Designing a minibinder against a YlbF family regulator

The target is a YlbF family regulator from a Clostridiaceae bacterium.

Target sequence: MDVLIKAKELGESLAASPVVKRLRSAETALEADDRGMSLLEDQRLLQMELIKATREKNAEVDLKDIKDMLLGKQKEIDEYPLTHEYMEAKAEFDDLMKNINDIITFAVTGEACSPSKCSSCGGGCSHQ

Starting binder sequence: METRREELARLADDLEETLDRYVDSLFERAERSGDEPAPAERRRAALSLMYESFKAFDGVLSFI

A model of the two together, with the target as the first chain:
Amino acid sequence: MDVLIKAKELGESLAASPVVKRLRSAETALEADDRGMSLLEDQRLLQMELIKATREKNAEVDLKDIKDMLLGKQKEIDEYPLTHEYMEAKAEFDDLMKNINDIITFAVTGEACSPSKCSSCGGGCSHQ
Amino acid sequence: METRREELARLADDLEETLDRYVDSLFERAERSGDEPAPAERRRAALSLMYESFKAFDGVLSFI
């Protein structure tokens, strides 16, 4: 299948790319770091508390308190090198994958490209 | 303002469903191969979930 061969070649190019190598290095470093993982777990616990509070009757006061704690934890995550690097590497990878998907979609459907690639389009062809 | 809480609840439910579908897709792939996910693969999935949750809640917090 020529299409599947091309897909395999794309995957190999991605795996060798600086974007994917950066992400894999960031994942490995963060997975091994107890403090970085604890920061992310704290954030997840606060997010679950927010979800629980939105479902309860008198949660309006708790929402502001939980929001303040989440914003504080987000700042810690942004300032800690290993979590910051993971977040940036993951964002860059997601952006690359979105651009690849937009290229494929355009080739298959003839629809306009992503806003990041064609600034003159004026309104992205973002579906999802 | 009073409806803002209802919108937050819907966004929180959507986030939970998105995370559940993502986790299910990881296990579906492992089940199709006949192997259980390796420990490292499970840890990578956990990191991806935490990142997706972080992004989704960043938008939700802007509503508060």

All structures and binding outcomes here are computed predictions, and none comes from an experiment.

1. How does the starting binder, the first parent, respond to Arg5Trp and Leu8Glu in its helix 1 and Tyr51Leu in its helix 2? Result: The variant is disfavored by the calculation, and the parent is kept. Neither design has a reliable placement on the target, so contacts cannot explain the difference.

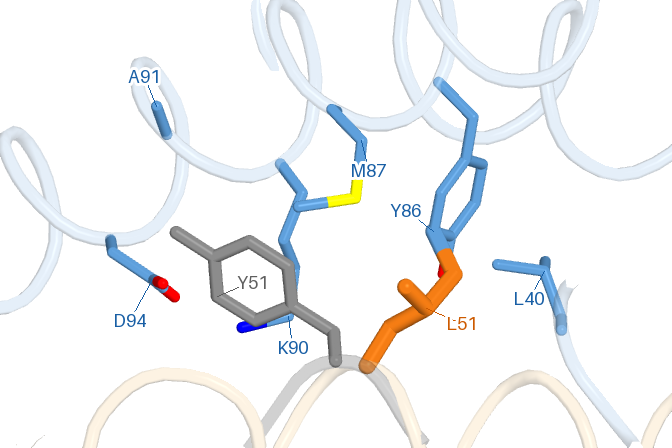
Binder edit Tyr51Leu with target Leu40, Tyr86, Met87 and Lys90, showing the old side chain in gray, the new one in orange and target residues in blue. These views use one predicted model apiece and draw its polar contacts as dashes; some don't hold up in repeat predictions, and the text doesn't count them.

2. What if Tyr51Leu comes instead with Phe54Ile in helix 2 and Arg5Thr in helix 1? Result: The calculation disfavors this set too, and it is dropped. Two aromatic rings give way to smaller aliphatic groups, but with the binding position still uncertain, no lost interaction can be identified.

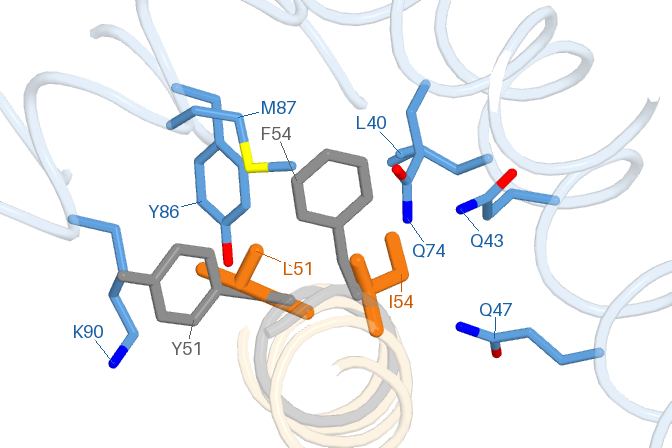
Binder edits Phe54Ile and Tyr51Leu with target Gln43, Gln47, Gln74, Tyr86 and Met87.

3. What comes of Ala12Gln in helix 1 together with Phe57Ile in helix 2? Result: The variant is about level with the parent, which stays. Adding a polar amide on one helix and replacing a ring on the other leaves the binder without a well-defined site.

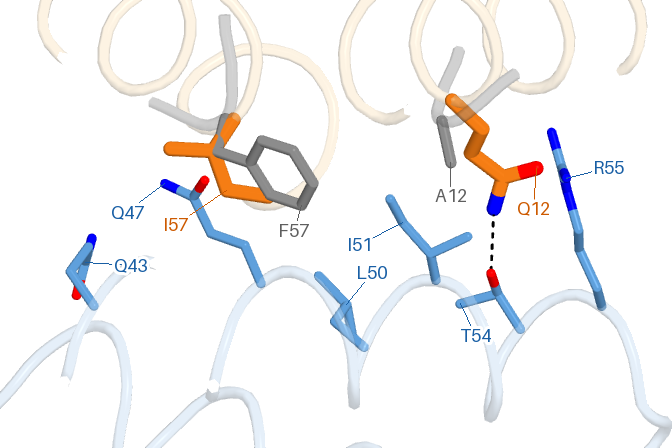
Binder edits Phe57Ile and Ala12Gln with target Gln47, Leu50, Ile51, Thr54 and Arg55.

4. How do Arg5Asn in helix 1 and Leu47His in helix 2 fare? Result: The pair is disfavored and discarded. It removes a positive charge and makes a hydrophobic position more polar, though the modelled complexes are too uncertain to show which change matters.

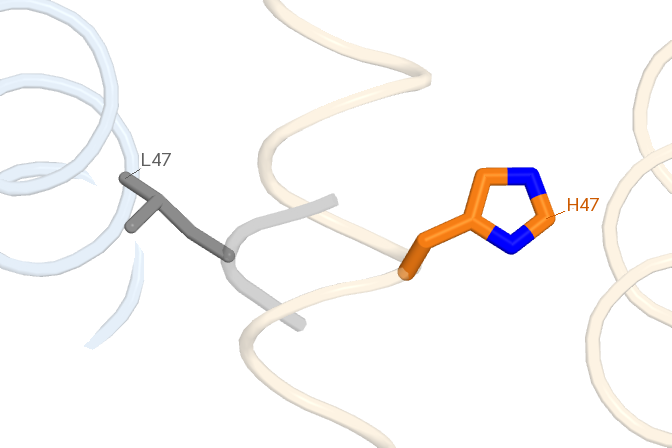
Binder edit Leu47His, with the old binder overlaid on the new pose and no target residue near enough to draw.

5. What is the effect of Arg43Lys, Leu47Lys and Leu61Val, all in helix 2? Result: The calculation favors the parent over this variant. No dependable binding arrangement emerges. Replacing a leucine with lysine may cost hydrophobic surface, and valine generally suits a helix less well than leucine, but these are inferences from chemistry alone.

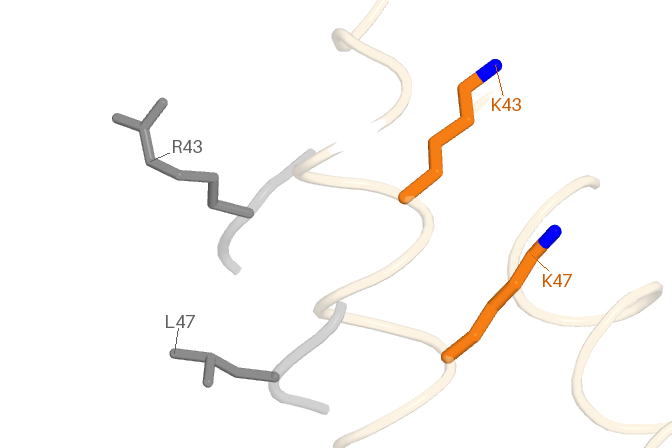
Binder edits Leu47Lys and Arg43Lys, with the old binder overlaid on the new pose and no target residue within drawing range.

6. What happens when helix 2 takes Glu52Trp, Phe57Pro and Leu61Glu? Result: This combination is disfavored, so the parent stands. Proline lacks the backbone amide hydrogen that helical hydrogen bonding uses, and may distort the helix. Its effect is not isolated, and there are no trustworthy contacts to consult.

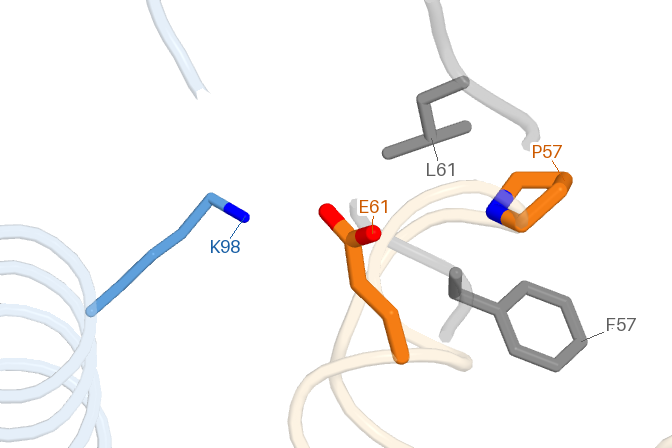
Binder edits Leu61Glu and Phe57Pro with target Lys98, the old binder overlaid on the new pose.

7. Where do Leu8Val in helix 1, Tyr51Gln in helix 2 and Ile64Leu in the terminal loop leave the design? Result: It is disfavored by the calculation, and the edits are set aside. Exchanging an aromatic ring for an amide is the biggest chemical change, but the binder's position remains unresolved and the cause unknown.

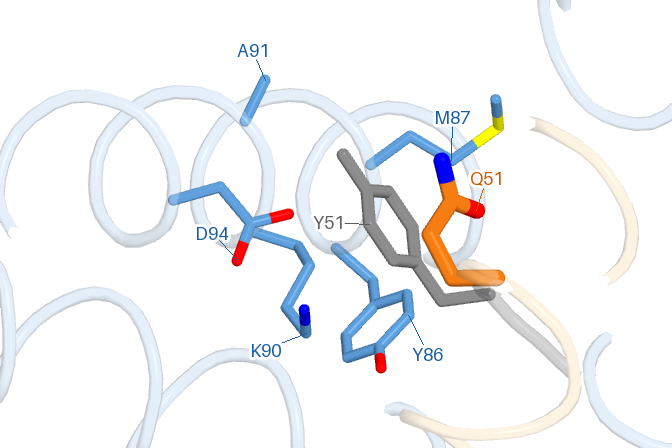
Binder edit Tyr51Gln with target Tyr86, Met87, Lys90, Ala91 and Asp94.

8. How does a variant with Ala9His in helix 1 and Met50Tyr in helix 2 compare? Result: The calculation has no clear preference, and the parent is retained. Since neither design settles convincingly on the target, the tie says little about how these rings would fit a formed interface.

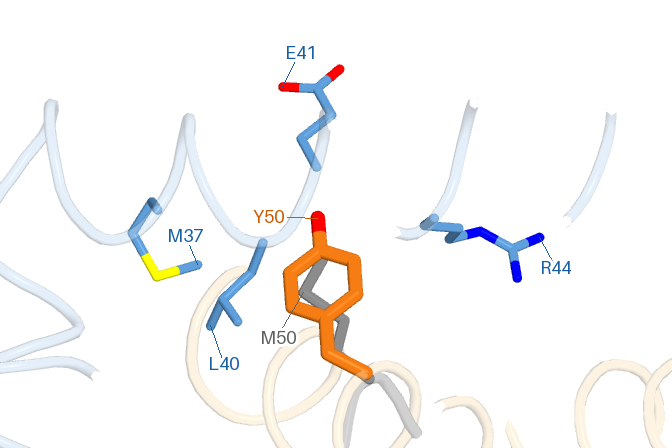
Binder edit Met50Tyr with target Met37, Leu40, Glu41 and Arg44.

9. What follows from Glu16Leu in helix 1 and Phe54Ala in helix 2? Result: The variant is strongly favored and becomes the parent. The binder now has a well-defined modelled position. Its Leu16 rests against target Ile51, while its Ala54 only grazes target Gln43, Gln47 and Gln74. Leucine plausibly suits the nonpolar isoleucine better than a charged glutamate does, and removing the phenyl ring may let helix 2 approach the polar glutamines. The edits arrive together, so neither can take sole credit.

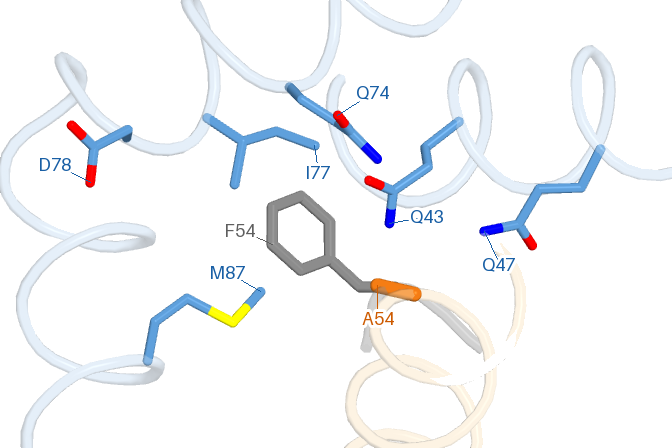
Binder edit Phe54Ala with target Gln43, Gln47, Gln74, Ile77, Asp78 and Met87.

10. How does this parent respond to Arg44Phe and Met50Val in helix 2? Result: The calculation strongly disfavors the pair, which is dropped. In the parent, binder Arg44 lies against target Glu27 and the like-charged Arg24, and binder Met50 meets target Leu40. The variant has no reliable placement. Phenylalanine cannot complement the glutamate's charge, and valine may lack methionine's reach, so either edit could contribute.

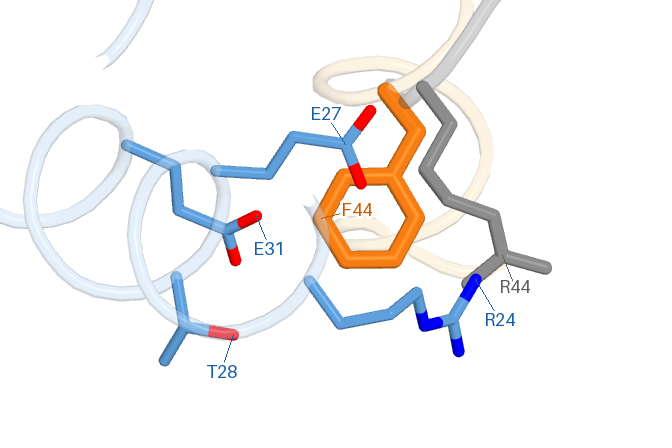
Binder edit Arg44Phe with target Arg24, Glu27, Thr28 and Glu31.

11. What do Leu15Phe in helix 1 and Leu47Ala and Phe57Trp in helix 2 do? Result: They are strongly disfavored, and the parent stays. Its Leu47 nestles among target Glu27, Glu31, Met37 and Tyr86, its Phe57 lies against target Gln47, Leu50 and Ile51, and its Leu15 brushes target Ile51. The variant loses this defined arrangement. Alanine probably leaves the leucine's niche underfilled, although crowding by the two enlarged side chains is also possible.

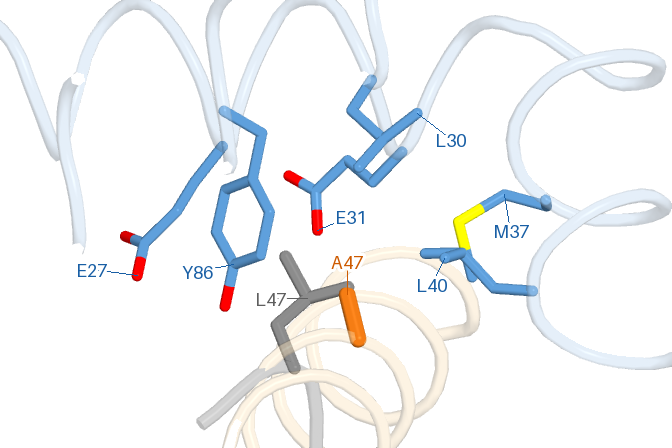
Binder edit Leu47Ala with target Glu27, Leu30, Glu31, Met37, Leu40 and Tyr86.

12. What if Arg43Gln and Glu52Gln neutralize two charges in helix 2? Result: The variant is disfavored and is not carried forward. Binder Gln43 still touches target Glu31 but cannot form the arginine's salt bridge, and a bridge from binder Arg4 to target Glu60 also disappears. Binder Gln52 skims target Lys90 and Asp94, removing a like-charge pairing with the latter. The lost attractions seem to outweigh that relief.

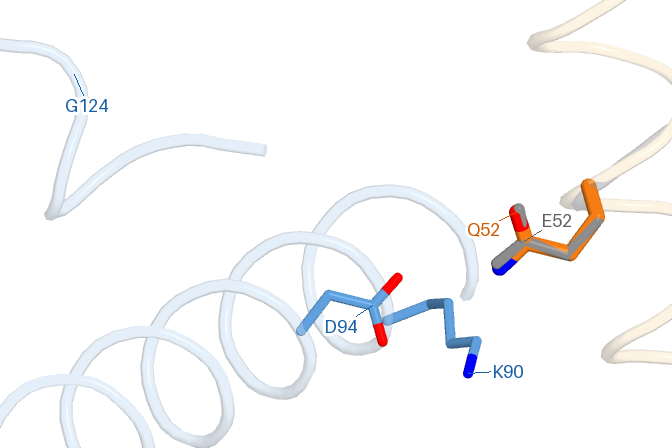
Binder edit Glu52Gln with target Lys90, Asp94 and Gly124.

13. How do Ala12Arg in helix 1 and Lys55Leu in helix 2 fare together? Result: The calculation disfavors them by a wide margin, leaving the parent in place. There, binder Ala12 sits against target Thr54, and binder Lys55 just reaches target Asp94. The variant cannot be placed with confidence. Losing the lysine may remove a weak charge attraction, but so light a contact hardly explains so large a fall.

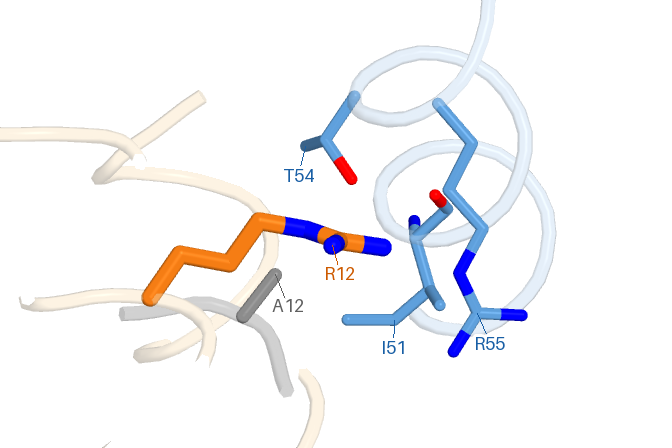
Binder edit Ala12Arg with target Ile51, Thr54 and Arg55, the variant overlaid on the parent's pose.

14. What if Ala12Arg is joined instead by Ala56Ile and Asp58Gln in helix 2? Result: This variant is also strongly disfavored and discarded, and its position on the target is uncertain. In the parent, binder Ala56 has no persistent target contact, and binder Asp58 lightly touches target Gln74. These contacts do not reveal the cause, and sharing Ala12Arg with variant 13 does not prove that edit responsible.

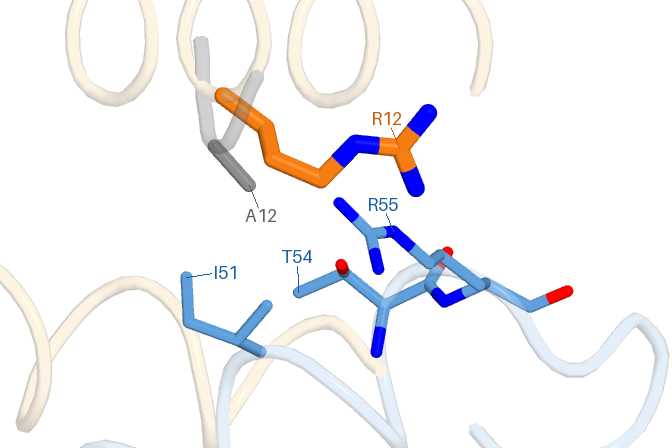
Binder edit Ala12Arg in this variant, superimposed on the parent's pose beside target Ile51, Thr54 and Arg55.

15. What comes of Phe27Arg in helix 1 with Phe57Thr and Val60Ile in helix 2? Result: The calculation favors this variant, making it the parent. Binder Thr57 gives up the ring's packing against target Gln47, Leu50 and Ile51, but hydrogen bonds to Gln47 and meets target Leu70. Binder Ile60 sits against target Leu50, which the shorter valine scarcely reaches. Binder position 27 has no lasting target contact before or after. Elsewhere, binder Leu15 gains packing with target Gln47 and Ile51, and binder Leu16 with target Met48, while binder Arg4, Arg5 and Leu47 lose their links to target Glu60, Ala53 and Met37, respectively. A hydroxyl for the glutamine and a larger nonpolar group for the leucine may together explain the gain.

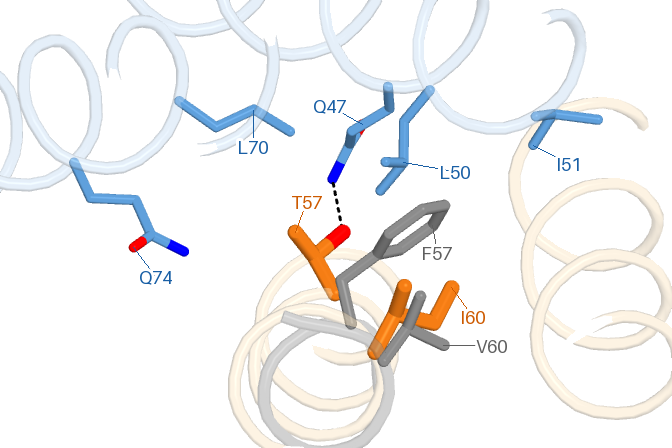
Binder edits Phe57Thr and Val60Ile with target Gln47, Leu50, Ile51, Leu70 and Gln74.

16. How does this parent take Ala12Arg and Arg29Ala in helix 1 with Leu49Asn in helix 2? Result: The set is favored, and all three edits pass into the new parent. Binder Arg12 stretches across target Ile51, Thr54 and Arg55, where alanine meets only Thr54. Binder Ala29 drops a faint contact with target Glu31, and binder position 49 remains without a steady partner. Binder Tyr51 gains contact with target Ala91, while binder Asp13 loses its salt bridge to target Arg55, and binder Leu15 and Leu16 lose packing with target Gln47 and Met48, respectively. The long arginine may add enough contact to offset its like charge beside target Arg55, though its effect is not isolated. The outcomes of variants 13 and 14 thus probably depend on their other edits or their different parent.

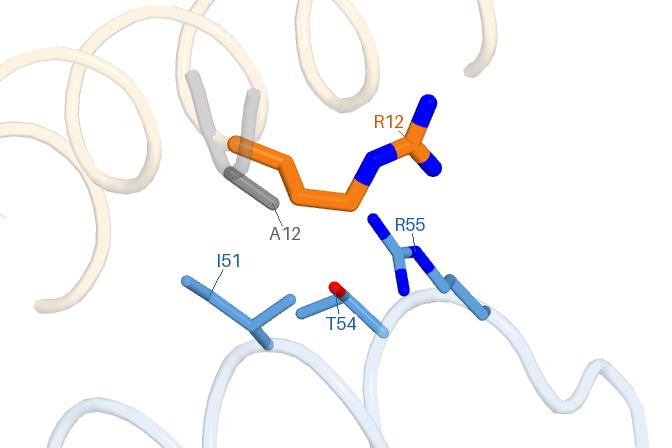
Binder edit Ala12Arg with target Ile51, Thr54 and Arg55.

17. What is the effect of Ala38Leu and Pro39Ala in the loop between the helices, plus Met50Leu in helix 2? Result: The variant is strongly disfavored, and the parent is kept. Its Met50 fits against target Leu40, Tyr86 and Met87, whereas neither loop residue steadily touches the target. After the edits, no dependable complex is predicted. Branched leucine may fit less well than flexible methionine, or losing the rigid proline may alter how the helices sit together.

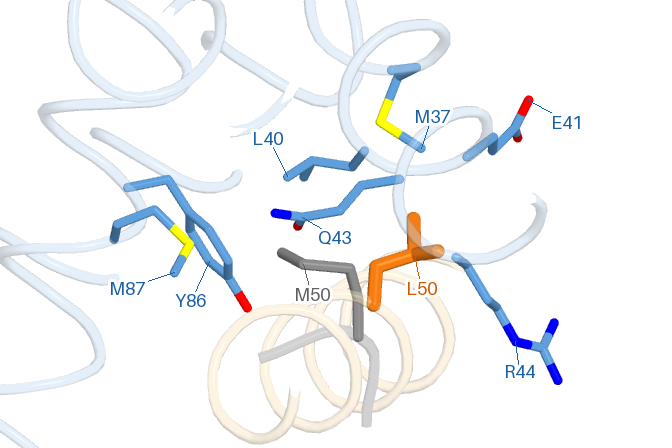
Binder edit Met50Leu with target Met37, Leu40, Arg44, Tyr86 and Met87.

18. What happens with Ala9Lys in helix 1 and Ser53Ala and Asp58Gln in helix 2? Result: The variant is neither clearly favored nor disfavored, so the parent remains. Hydrogen bonds from binder Ser53 to target Gln47 and from binder Asp58 to target Gln74 give way to glancing contacts, and binder position 9 still has no regular target partner. Binder Arg12 gains a hydrogen bond to the backbone of target Thr54, and binder Thr57 gains packing with target Gln47, which may balance the losses.

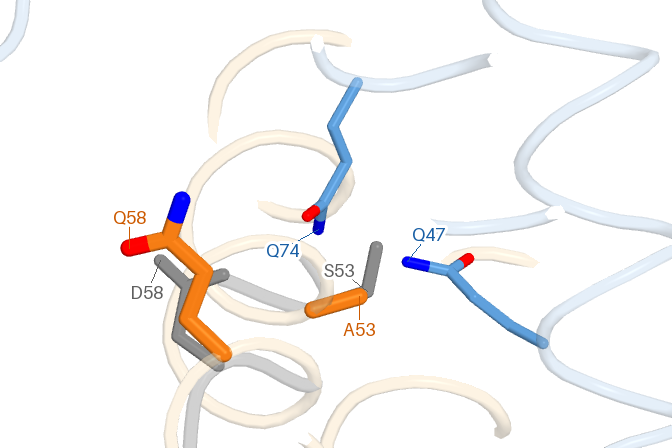
Binder edits Ser53Ala and Asp58Gln with target Gln47 and Gln74.

The best design overall is variant 16, strongly favored over the start and with a confidently predicted interface. It carries Ala12Arg, Glu16Leu, Phe27Arg, Arg29Ala, Leu49Asn, Phe54Ala, Phe57Thr and Val60Ile.

Final binder sequence: METRREELARLRDDLLETLDRYVDSLREAAERSGDEPAPAERRRAALSNMYESAKATDGILSFI

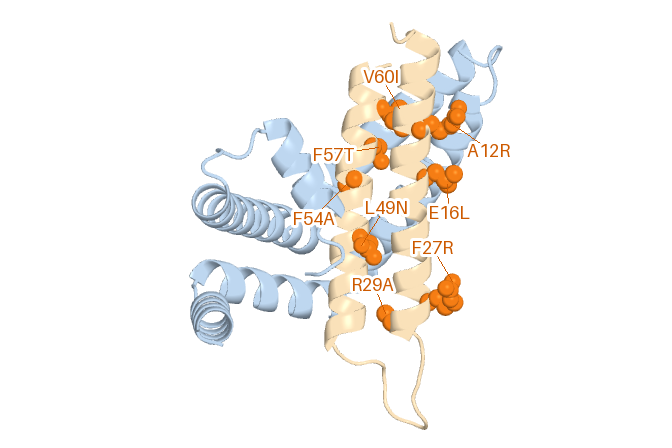
The whole final complex, with the target in pale blue, the binder in pale orange and side chains that differ from the start as orange spheres.

The predictions favor a binder that covers this target's helices with nonpolar side chains and matches the polar groups among them. On binder helix 1, Leu15 and Leu16 meet target Ile51, Leu19 meets target Gln47 and Met48, and Leu8 and Arg12 reach target Thr54. On binder helix 2, Leu47 fills the niche by target Leu30, Met37 and Tyr86, Met50 meets target Leu40, Tyr86 and Met87, and aromatic Tyr51 covers target Met87, Lys90 and Ala91. Binder Ile60, Leu61 and Ile64 extend the nonpolar surface over target Leu50, Leu63, Leu70 and Leu71.

Near target Gln47, the favored designs have a small alanine at binder position 54 and, in the best case, a hydrogen-bonding threonine at 57, while the bonds from binder Ser53 and Asp58 appear replaceable. Binder Arg43 and Arg44 supply salt bridges to target Glu31 and Glu27, respectively.

The predictions disfavor variants that replace those two arginines, make binder position 47 small or polar, put valine or leucine at 50, remove the ring at 51, or place proline within helix 2. Because every variant combines edits, each of these preferences is an inference from the set in which it appears.